A binder for this site had to solve a mixed chemical problem: arginines and acidic residues, which need polar partners when taken out of water, lay beside a tryptophan, a tyrosine and a stretch of small residues that offered nonpolar surface. The target was a winged helix-turn-helix domain-containing protein from Actinomycetes, and the binder was a nanobody. All structures were predictions, and the binding outcomes were computed from their interfaces rather than measured.

Target sequence: MYDDSSGRIVAGLRDWIAGAAPGARLPSSRELVTRYGASPVTVQKALRTLVAQGAVETRPGVGAFVRAVRVARPNDHGWQTAALGP

Starting nanobody: DVQLQESGGGSVQAGGSLTLSCTASGLIYRFNSRGWYRQAPGKERELIATIESSGSIFYKDSVQGRFIITRDNTGDNTKSTVTLQMNRLKPEDTAVYYCNTMIPNSPHLTWGQGTRVTVSS

Here is the predicted structure of the unmutated complex.
């Protein structure tokens, strides 16, 4: 079985994020290296993937955070569904 | 607070088996991923197996086929036990074995105290 450490990290962090509040701080890169037995480069690749997926936002020099769920404009029920498309 | 307790360590001859347990208490059952790590004397702690909340499992190559990680998903939401069945043990498996978890809303890994495994030739 091919071991894709970046993909494993993405999957594990998505599970963590599902149980976390918007804005919660993710474990540091150092702790993720330890948790997943992966290189710092592999951890950064996983974080970039999560950013691209809209699950995480990073603040340089501060850390990585669960991205807040985007709330539709108040009193605009039609746009929540139409904006997402199929 | 979440607390982890490892148990099941001990001494065994090469070729033998041991079962380790890691019981997590607190309010993390539903999102509880668990990892097993070991640290041999003079070496760094290394990841050997994980089980994610989804049930996805990873093994380090050196233990794959010999170690089996399982999780008891029954019972109340405040307690969760993960086991590591270690078969065909070798002297190089001698180490202190640690369990950890990632707790949602906490940026730090939570570790147990460790349980010692000694495999004699």
């Amino acid at each position: 079985m091919y071991d894709d450490s970046s993909g494993r990290i993405v999957a594990g962090l998505r599970d963590w994020i599902a149980g976390a509040a918007p804005g919660a701080r993710l474990p540091s890169s150092r702790e993720l290296v330890t948790r997943y037995g992966a290189s710092p480069v592999t951890v950064q690749k996983a974080l970039r993937t999560l950013v691209a997926q809209g699950a995480v936002e990073t603040r340089p020099g501060v850390g990585a955070f669960v991205r807040a769920v985007r709330v539709a404009r108040p009193n605009d029920h039609g746009w929540q569904t139409a904006a997402l498309g199929p | 607070d979440v607390q982890l307790q490892e148990s099941g360590g001990g001494s065994v001859q090469a070729g033998g088996s041991l079962t380790l347990s890691c019981t997590a208490s607190g309010l993390i059952y539903r999102f509880n991923s668990r990892g097993w790590y070991r640290q041999a004397p003079g070496k760094e702690r290394e990841l050997i197996a994980t089980i994610e909340s989804s049930g996805s499992i990873f093994y380090k190559d050196s233990v794959q086929g010999r170690f089996i990680i399982t999780r008891d998903n029954t019972g109340d939401n405040t307690k969760s036990t993960v086991t590591l069945q270690m078969n065909r043990l070798k002297p190089e498996d001698t180490a202190v074995y640690y369990c950890n978890t990632m707790i949602p809303n906490s940026p730090h890994l939570t570790w147990g105290q460790g349980t010692r495994v000694t495999v004699s030739s």

Numbering ran sequentially along each chain, without an antibody scheme. In the starting model, the binder's CDR1 and CDR2 loops met target Arg35 through a hydrogen bond from Ser33, packing from Thr50 and a salt bridge from Glu52. Its CDR3 loop ran across target Trp16, Ala20, Arg25 and Glu31, while framework residues Tyr37, Leu47 and Trp111 covered the target from Thr34 to Gly37. This design was the initial running best.

The mutation I103W, in CDR3, was predicted to bind far worse. Binder Ile103 had hydrogen-bonded to target Trp16 through its backbone, and the variant could not be placed reliably on the target. Tryptophan has the same backbone groups, so the likelier difficulty was fitting its large ring without displacing the loop.

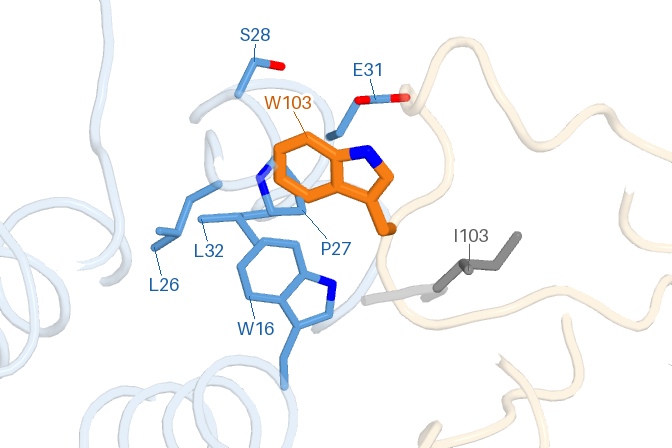
I103W near target Trp16, Pro27 and Leu32, with the old side chain gray, the new one orange and target residues blue. The close-ups each come from a single predicted structure, whose polar contacts are dashed; the text counts only contacts that most of the models share.

M102Y, one position earlier, scored far below the starting design. Binder Met102 had rested against target Trp16, Arg35 and Tyr36, and with tyrosine no dependable complex emerged. Methionine can bend to fit between such neighbors, which a rigid ring with a polar tip probably could not do.

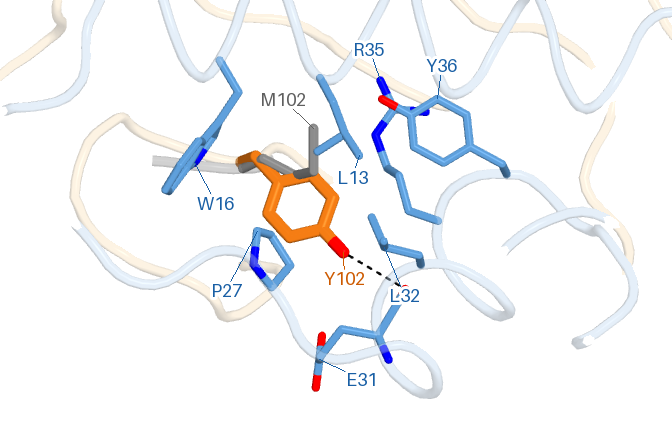
M102Y among target Trp16, Leu32, Arg35 and Tyr36.

E52A+L109K brought a large predicted loss. In CDR2, alanine removed the carboxylate that had paired with target Arg35. In CDR3, lysine put a positive charge where Leu109 had packed against target Glu31, Thr34 and that same arginine. Either mutation could have explained why the binding geometry became uncertain.

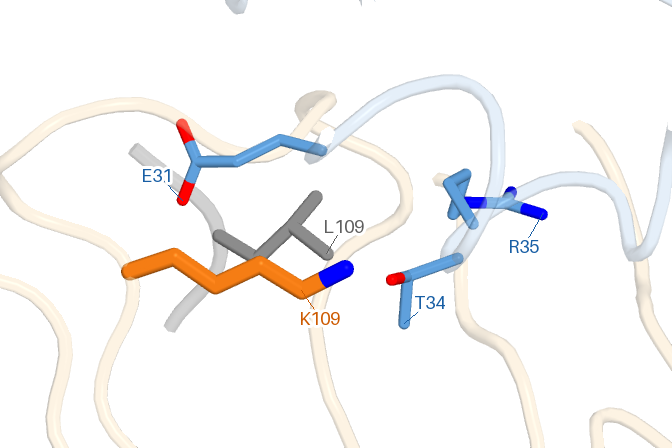
L109K beside target Glu31, Thr34 and Arg35.

F58T+P104D was computed to be strongly unfavorable and gave no trustworthy placement. CDR2 Phe58 had lain against target Arg8, and CDR3 Pro104 against target Gly19 and Ala20. Threonine offered the arginine less surface, while aspartate replaced a loop-stiffening ring with a charge beside nonpolar residues. Their effects could not be separated.

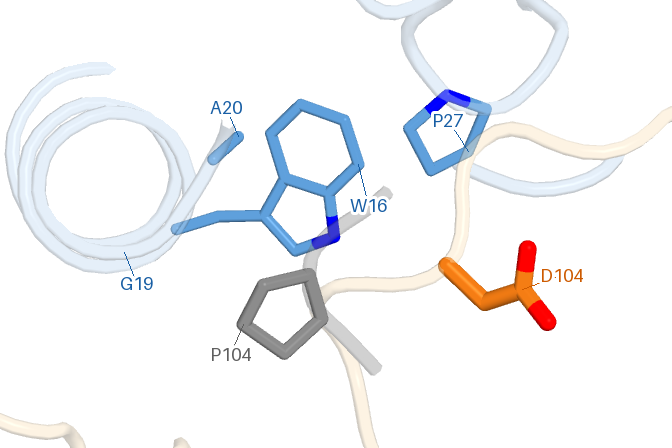
P104D near target Trp16, Gly19 and Ala20.

S33D, in CDR1, was predicted to bind much worse. Binder Ser33 had hydrogen-bonded to target Arg35, so aspartate might have formed a salt bridge, yet the model settled on no convincing arrangement. The charge may have been costly to bury, or repelled by the nearby target Asp15.

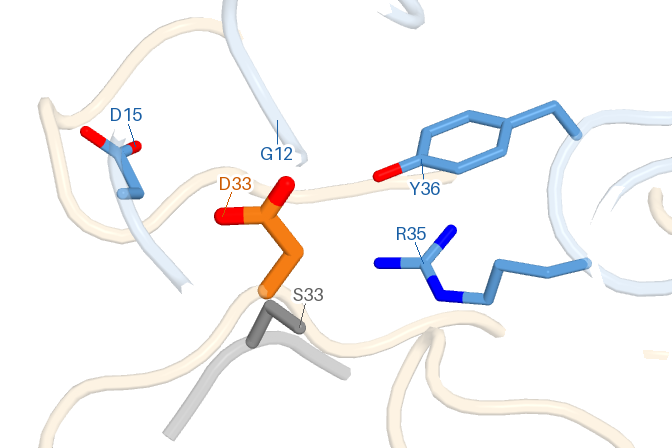
S33D with target Gly12, Asp15, Arg35 and Tyr36.

S33P, at the same position, scored above the starting design and became the running best. Binder Pro33 only grazed target Arg35, giving up the serine's hydrogen bond, and binder Ser53 also lost its bond to target Asp15. The contacts therefore did not explain the gain. Proline may have held CDR1 in a useful shape without adding charge. The result also suggested that losing the serine hydroxyl had not been aspartate's main problem.

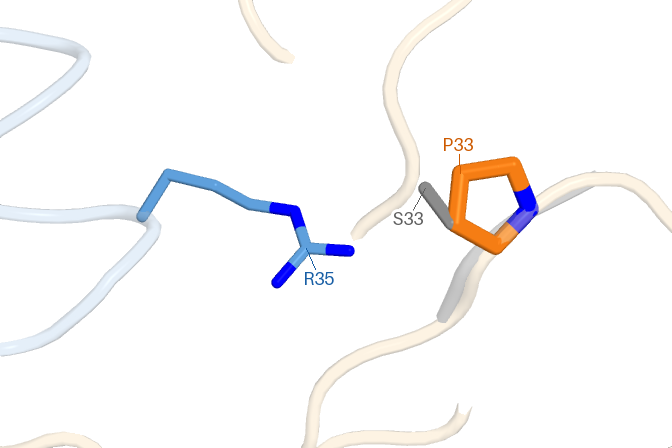
S33P beside target Arg35.

M102E, made with S33P in place, produced a large predicted loss. The methionine's packing against target Trp16, Arg35 and Tyr36 gave way to an unreliable complex. Although glutamate could in principle pair with the arginine, it would have brought a charge close to two aromatic rings. Together with M102Y, this pointed to a preference for a flexible, nonpolar side chain.

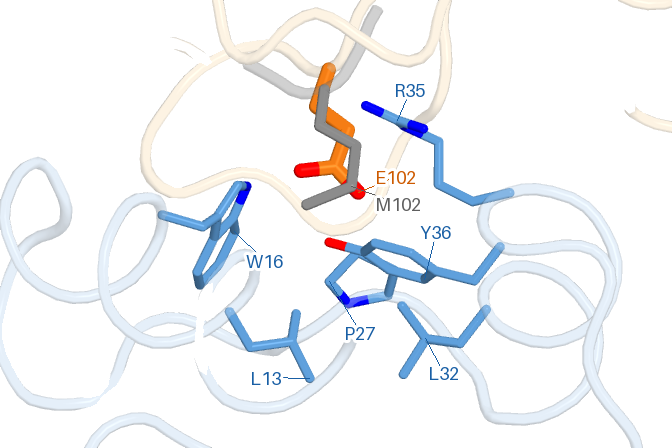
M102E among target Trp16, Leu32, Arg35 and Tyr36.

R30Y, in CDR1, scored about level with the running best and was not kept. Neither side chain made lasting contact with the target, but the interface shifted elsewhere. The backbone of binder Arg34 gained a hydrogen bond to target Arg35, binder Glu52 met target Gly12, and binder Ser54 bonded to target Asp15. Meanwhile CDR3 lost its packing against target Tyr36 and Gly19 and its backbone bond to target Trp16. These changes may have roughly cancelled.

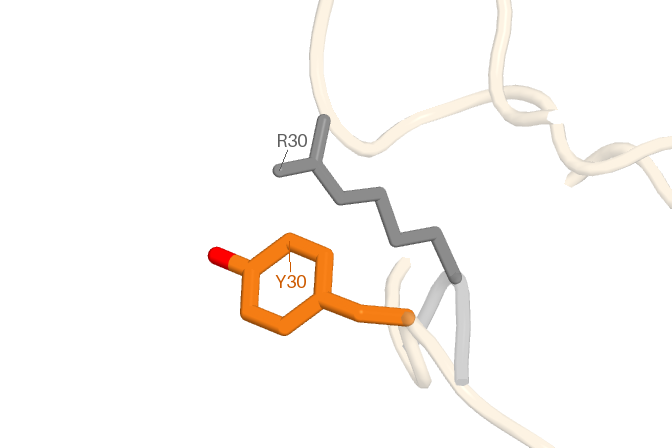
R30Y, with no target residue close enough to be drawn.

R30F+P104D scored far below the running best, with no credible docking. Binder Arg30 had lacked a steady partner, whereas Pro104 had covered target Gly19 and Ala20. Since an aromatic residue had been tolerated at position 30, and P104D had appeared in an earlier loss, the aspartate was the stronger suspect, although this design did not isolate it.

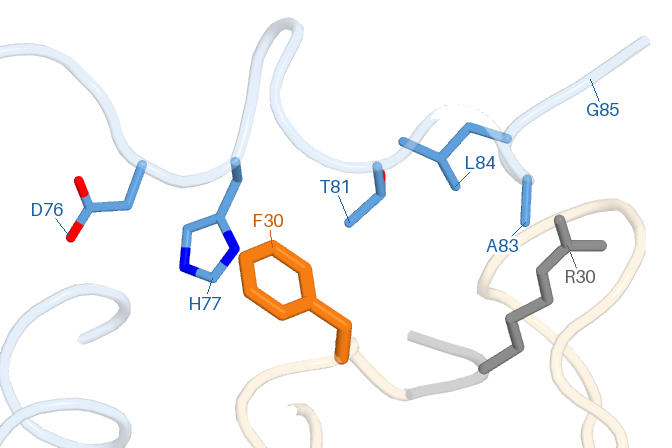
R30F with target Asp76, His77, Thr81 and Leu84.

S106V, in CDR3, was predicted to bind better and joined S33P in the running best. Binder Ser106 had brushed target Trp16 and Pro27, and valine lay just as lightly against target Arg25 and Pro27. Farther away, binder Thr50 regained packing against target Arg35. With so little direct contact, the benefit may have been indirect: valine branches close to the backbone and could have restricted the shapes available to the loop.

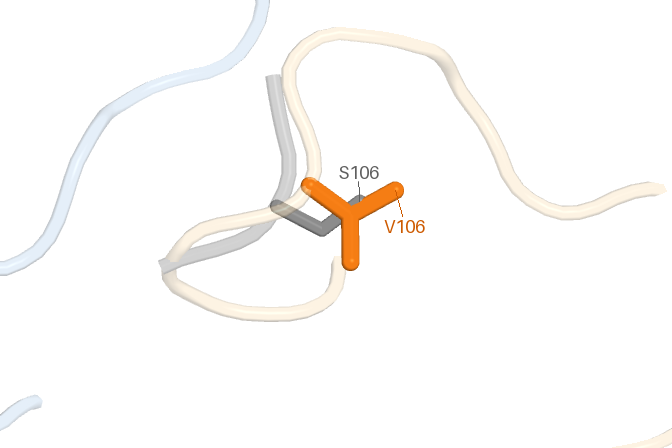
S106V, with no target residue near enough to appear.

P107H, at the next CDR3 position, was computed to be highly unfavorable. Binder Pro107 had packed against target Arg25 and shared a backbone-to-backbone hydrogen bond with target Ser28. The histidine variant had no well-defined placement, perhaps because the proline ring had been holding the main chain in line for that bond.

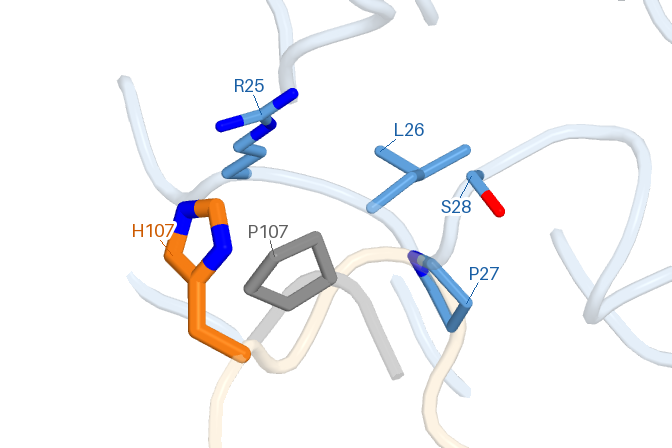
P107H alongside target Arg25, Leu26, Pro27 and Ser28.

F58I+V106L led to a large predicted loss and left the complex in doubt. Isoleucine removed the flat ring that binder Phe58 had presented to target Arg8. Leucine lengthened a side chain that had only skimmed target Arg25 and Pro27, and moved its branch away from the backbone. Poorer packing, an altered loop or both could have been responsible.

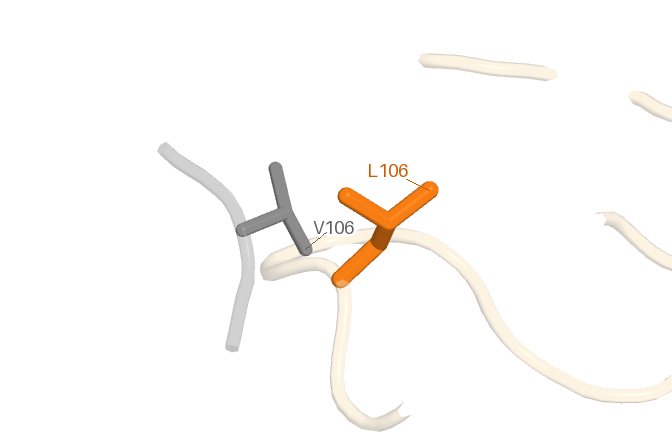
V106L, with no target residue within drawing distance.

N105G, in CDR3, left predicted binding essentially unchanged and was not carried forward. In the running best, binder Asn105 had packed against target Ala24 and hydrogen-bonded to the backbone of target Arg25 through both its main chain and its side chain. Glycine made only glancing contact with target Trp16 and Ala20, and binder Pro104 lost its packing on that alanine. The asparagine's bonds apparently added little, as can happen when they merely replace bonds to water.

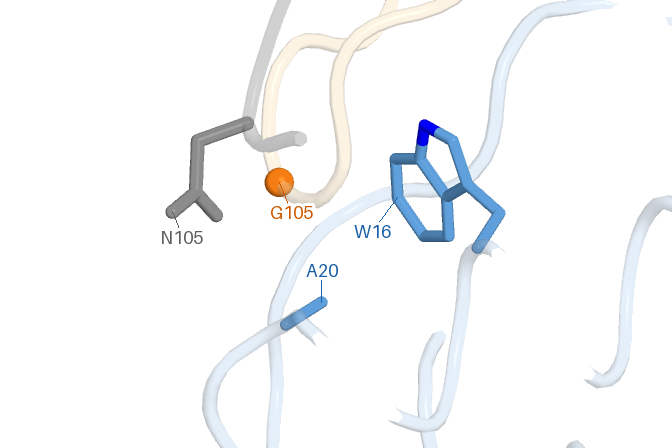
N105G near target Trp16 and Ala20.

F58S+L109A was predicted to bind far worse, and its position on the target was unresolved. Both mutations cut large nonpolar side chains short. Binder Phe58 had covered target Arg8, while Leu109 had covered target Glu31, Thr34 and Arg35 and bonded to the glutamate through its backbone. Lost packing was a plausible cause, but could not be assigned to either site alone.

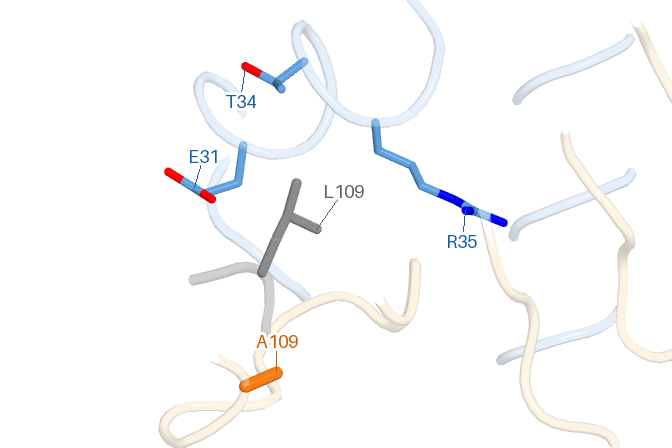
L109A beside target Glu31, Thr34 and Arg35.

R34F+L109M scored far below the running best. Binder Met109 kept the leucine's backbone bond to target Glu31 and its packing against target Glu31, Thr34 and Arg35. In CDR1, the backbone bond from binder Arg34 to target Arg35 disappeared, and phenylalanine scarcely reached that residue. This cast suspicion on R34F, although methionine could have touched the same partners with a poorer fit.

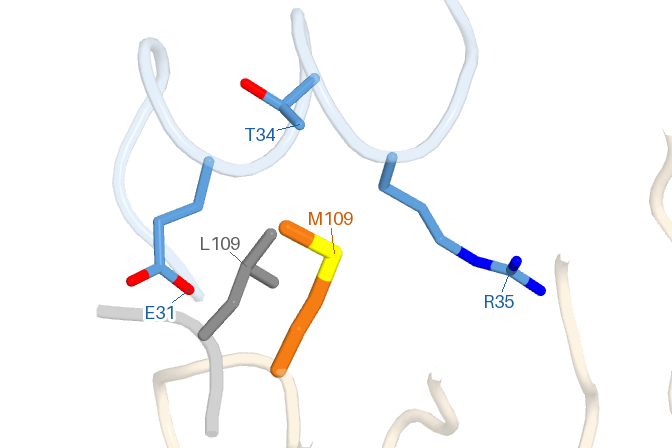
L109M beside target Glu31, Thr34 and Arg35.

Y29K+F58L gave a predicted gain, and both mutations entered the running best. CDR1 position 29 had no persistent target contact before or after, and Leu58 packed against target Arg8 as phenylalanine had. Around that arginine, binder Thr50 gained a hydrogen bond and Glu52 gained packing and a salt bridge, while binder Met102 lost its packing against target Trp16. The smaller leucine may have let the arginine reach its polar partners in CDR2, but a contribution from Lys29 could not be excluded.

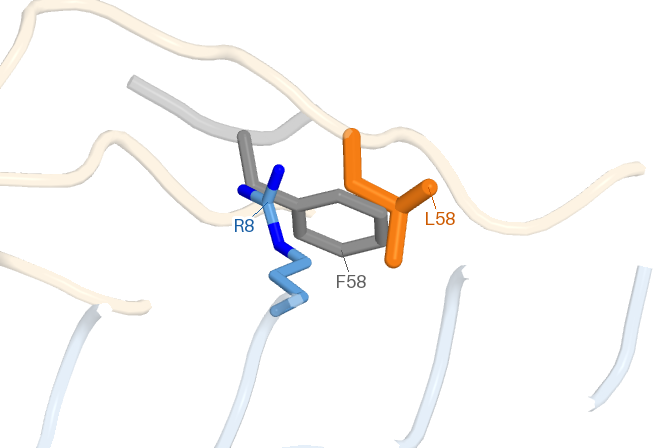
F58L beside target Arg8.

L58P+N105H was computed to be very unfavorable, with no reliable bound arrangement. Binder Leu58 had packed against target Arg8, and in this running best Asn105 had touched target Ala20 and bonded to the backbone of target Ala21. Proline lacks a backbone amide hydrogen and may have distorted CDR2, or histidine may have crowded the target loop. The earlier tolerance of glycine at 105 said little about a larger residue.

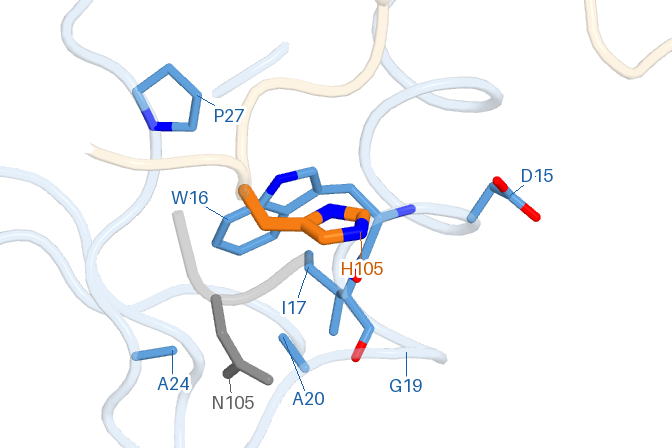
N105H near target Trp16, Gly19, Ala20 and Ala24.

G35L, in CDR1, was predicted to bind much worse. Binder Gly35 had made only faint contact with target Arg35, and the leucine variant could not be positioned with confidence. The absence of a side chain had probably left room for the target arginine or for neighboring binder residues.

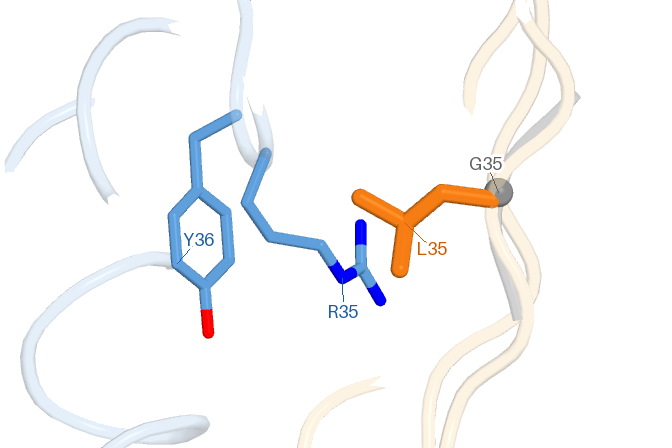
G35L near target Arg35 and Tyr36.

S56L, in CDR2, caused a large predicted loss. Binder Ser56 had hydrogen-bonded to target Arg8 through both its backbone and its hydroxyl, and with leucine the binding mode became unclear. A bulky hydrocarbon could not replace the hydroxyl's bond and probably disturbed the polar surroundings of the arginine's charged tip.

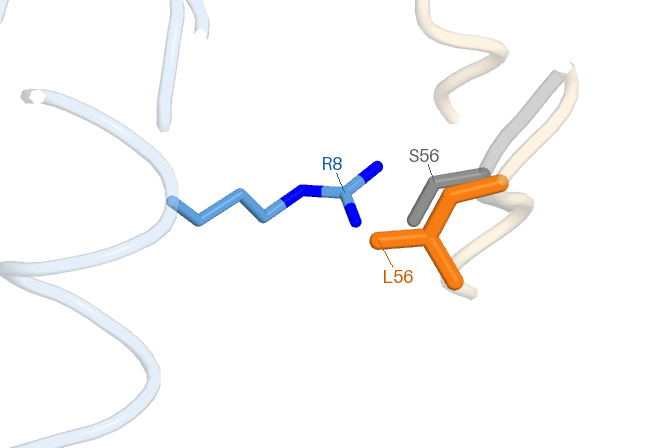
S56L beside target Arg8.

The best design overall was Y29K+S33P+F58L+S106V. It was predicted to bind far better than the starting nanobody, and its interface was modelled with confidence.

Final sequence: DVQLQESGGGSVQAGGSLTLSCTASGLIKRFNPRGWYRQAPGKERELIATIESSGSILYKDSVQGRFIITRDNTGDNTKSTVTLQMNRLKPEDTAVYYCNTMIPNVPHLTWGQGTRVTVSS

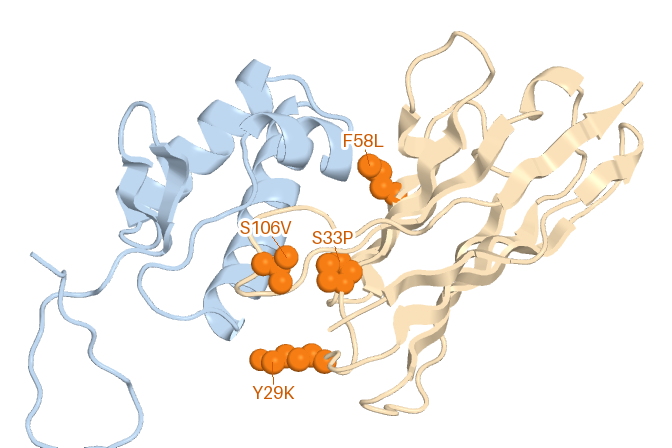
The whole final complex, with the target pale blue, the binder pale orange and the side chains that differ from the start as orange spheres.

The predictions favored a binder that gave the target's Arg8 and Arg35 both polar partners and nonpolar cover. Binder Glu52 formed salt bridges to both. Small hydroxyl-bearing residues at binder positions 50 and 56 bonded to target Arg8, with Leu58 packed alongside, and binder Ser53 bonded to target Asp15. Framework Tyr37, Leu47 and Trp111, together with a flexible, nonpolar Met102 and with Leu109, covered the target surface around Thr34, Arg35 and Tyr36. Along CDR3, the models favored Ile103 with its backbone bond to target Trp16, and prolines at 104 and 107. Proline at 33 and valine at 106 helped despite little contact, possibly by shaping their loops.

The predictions argued against large rings at binder positions 102, 103 and 107, negative charge at 33 and 102 and probably 104, and leucine in place of Gly35 or Ser56. A nearby target arginine was not enough to make an added acid favorable, and a residue with little contact was not necessarily free to grow.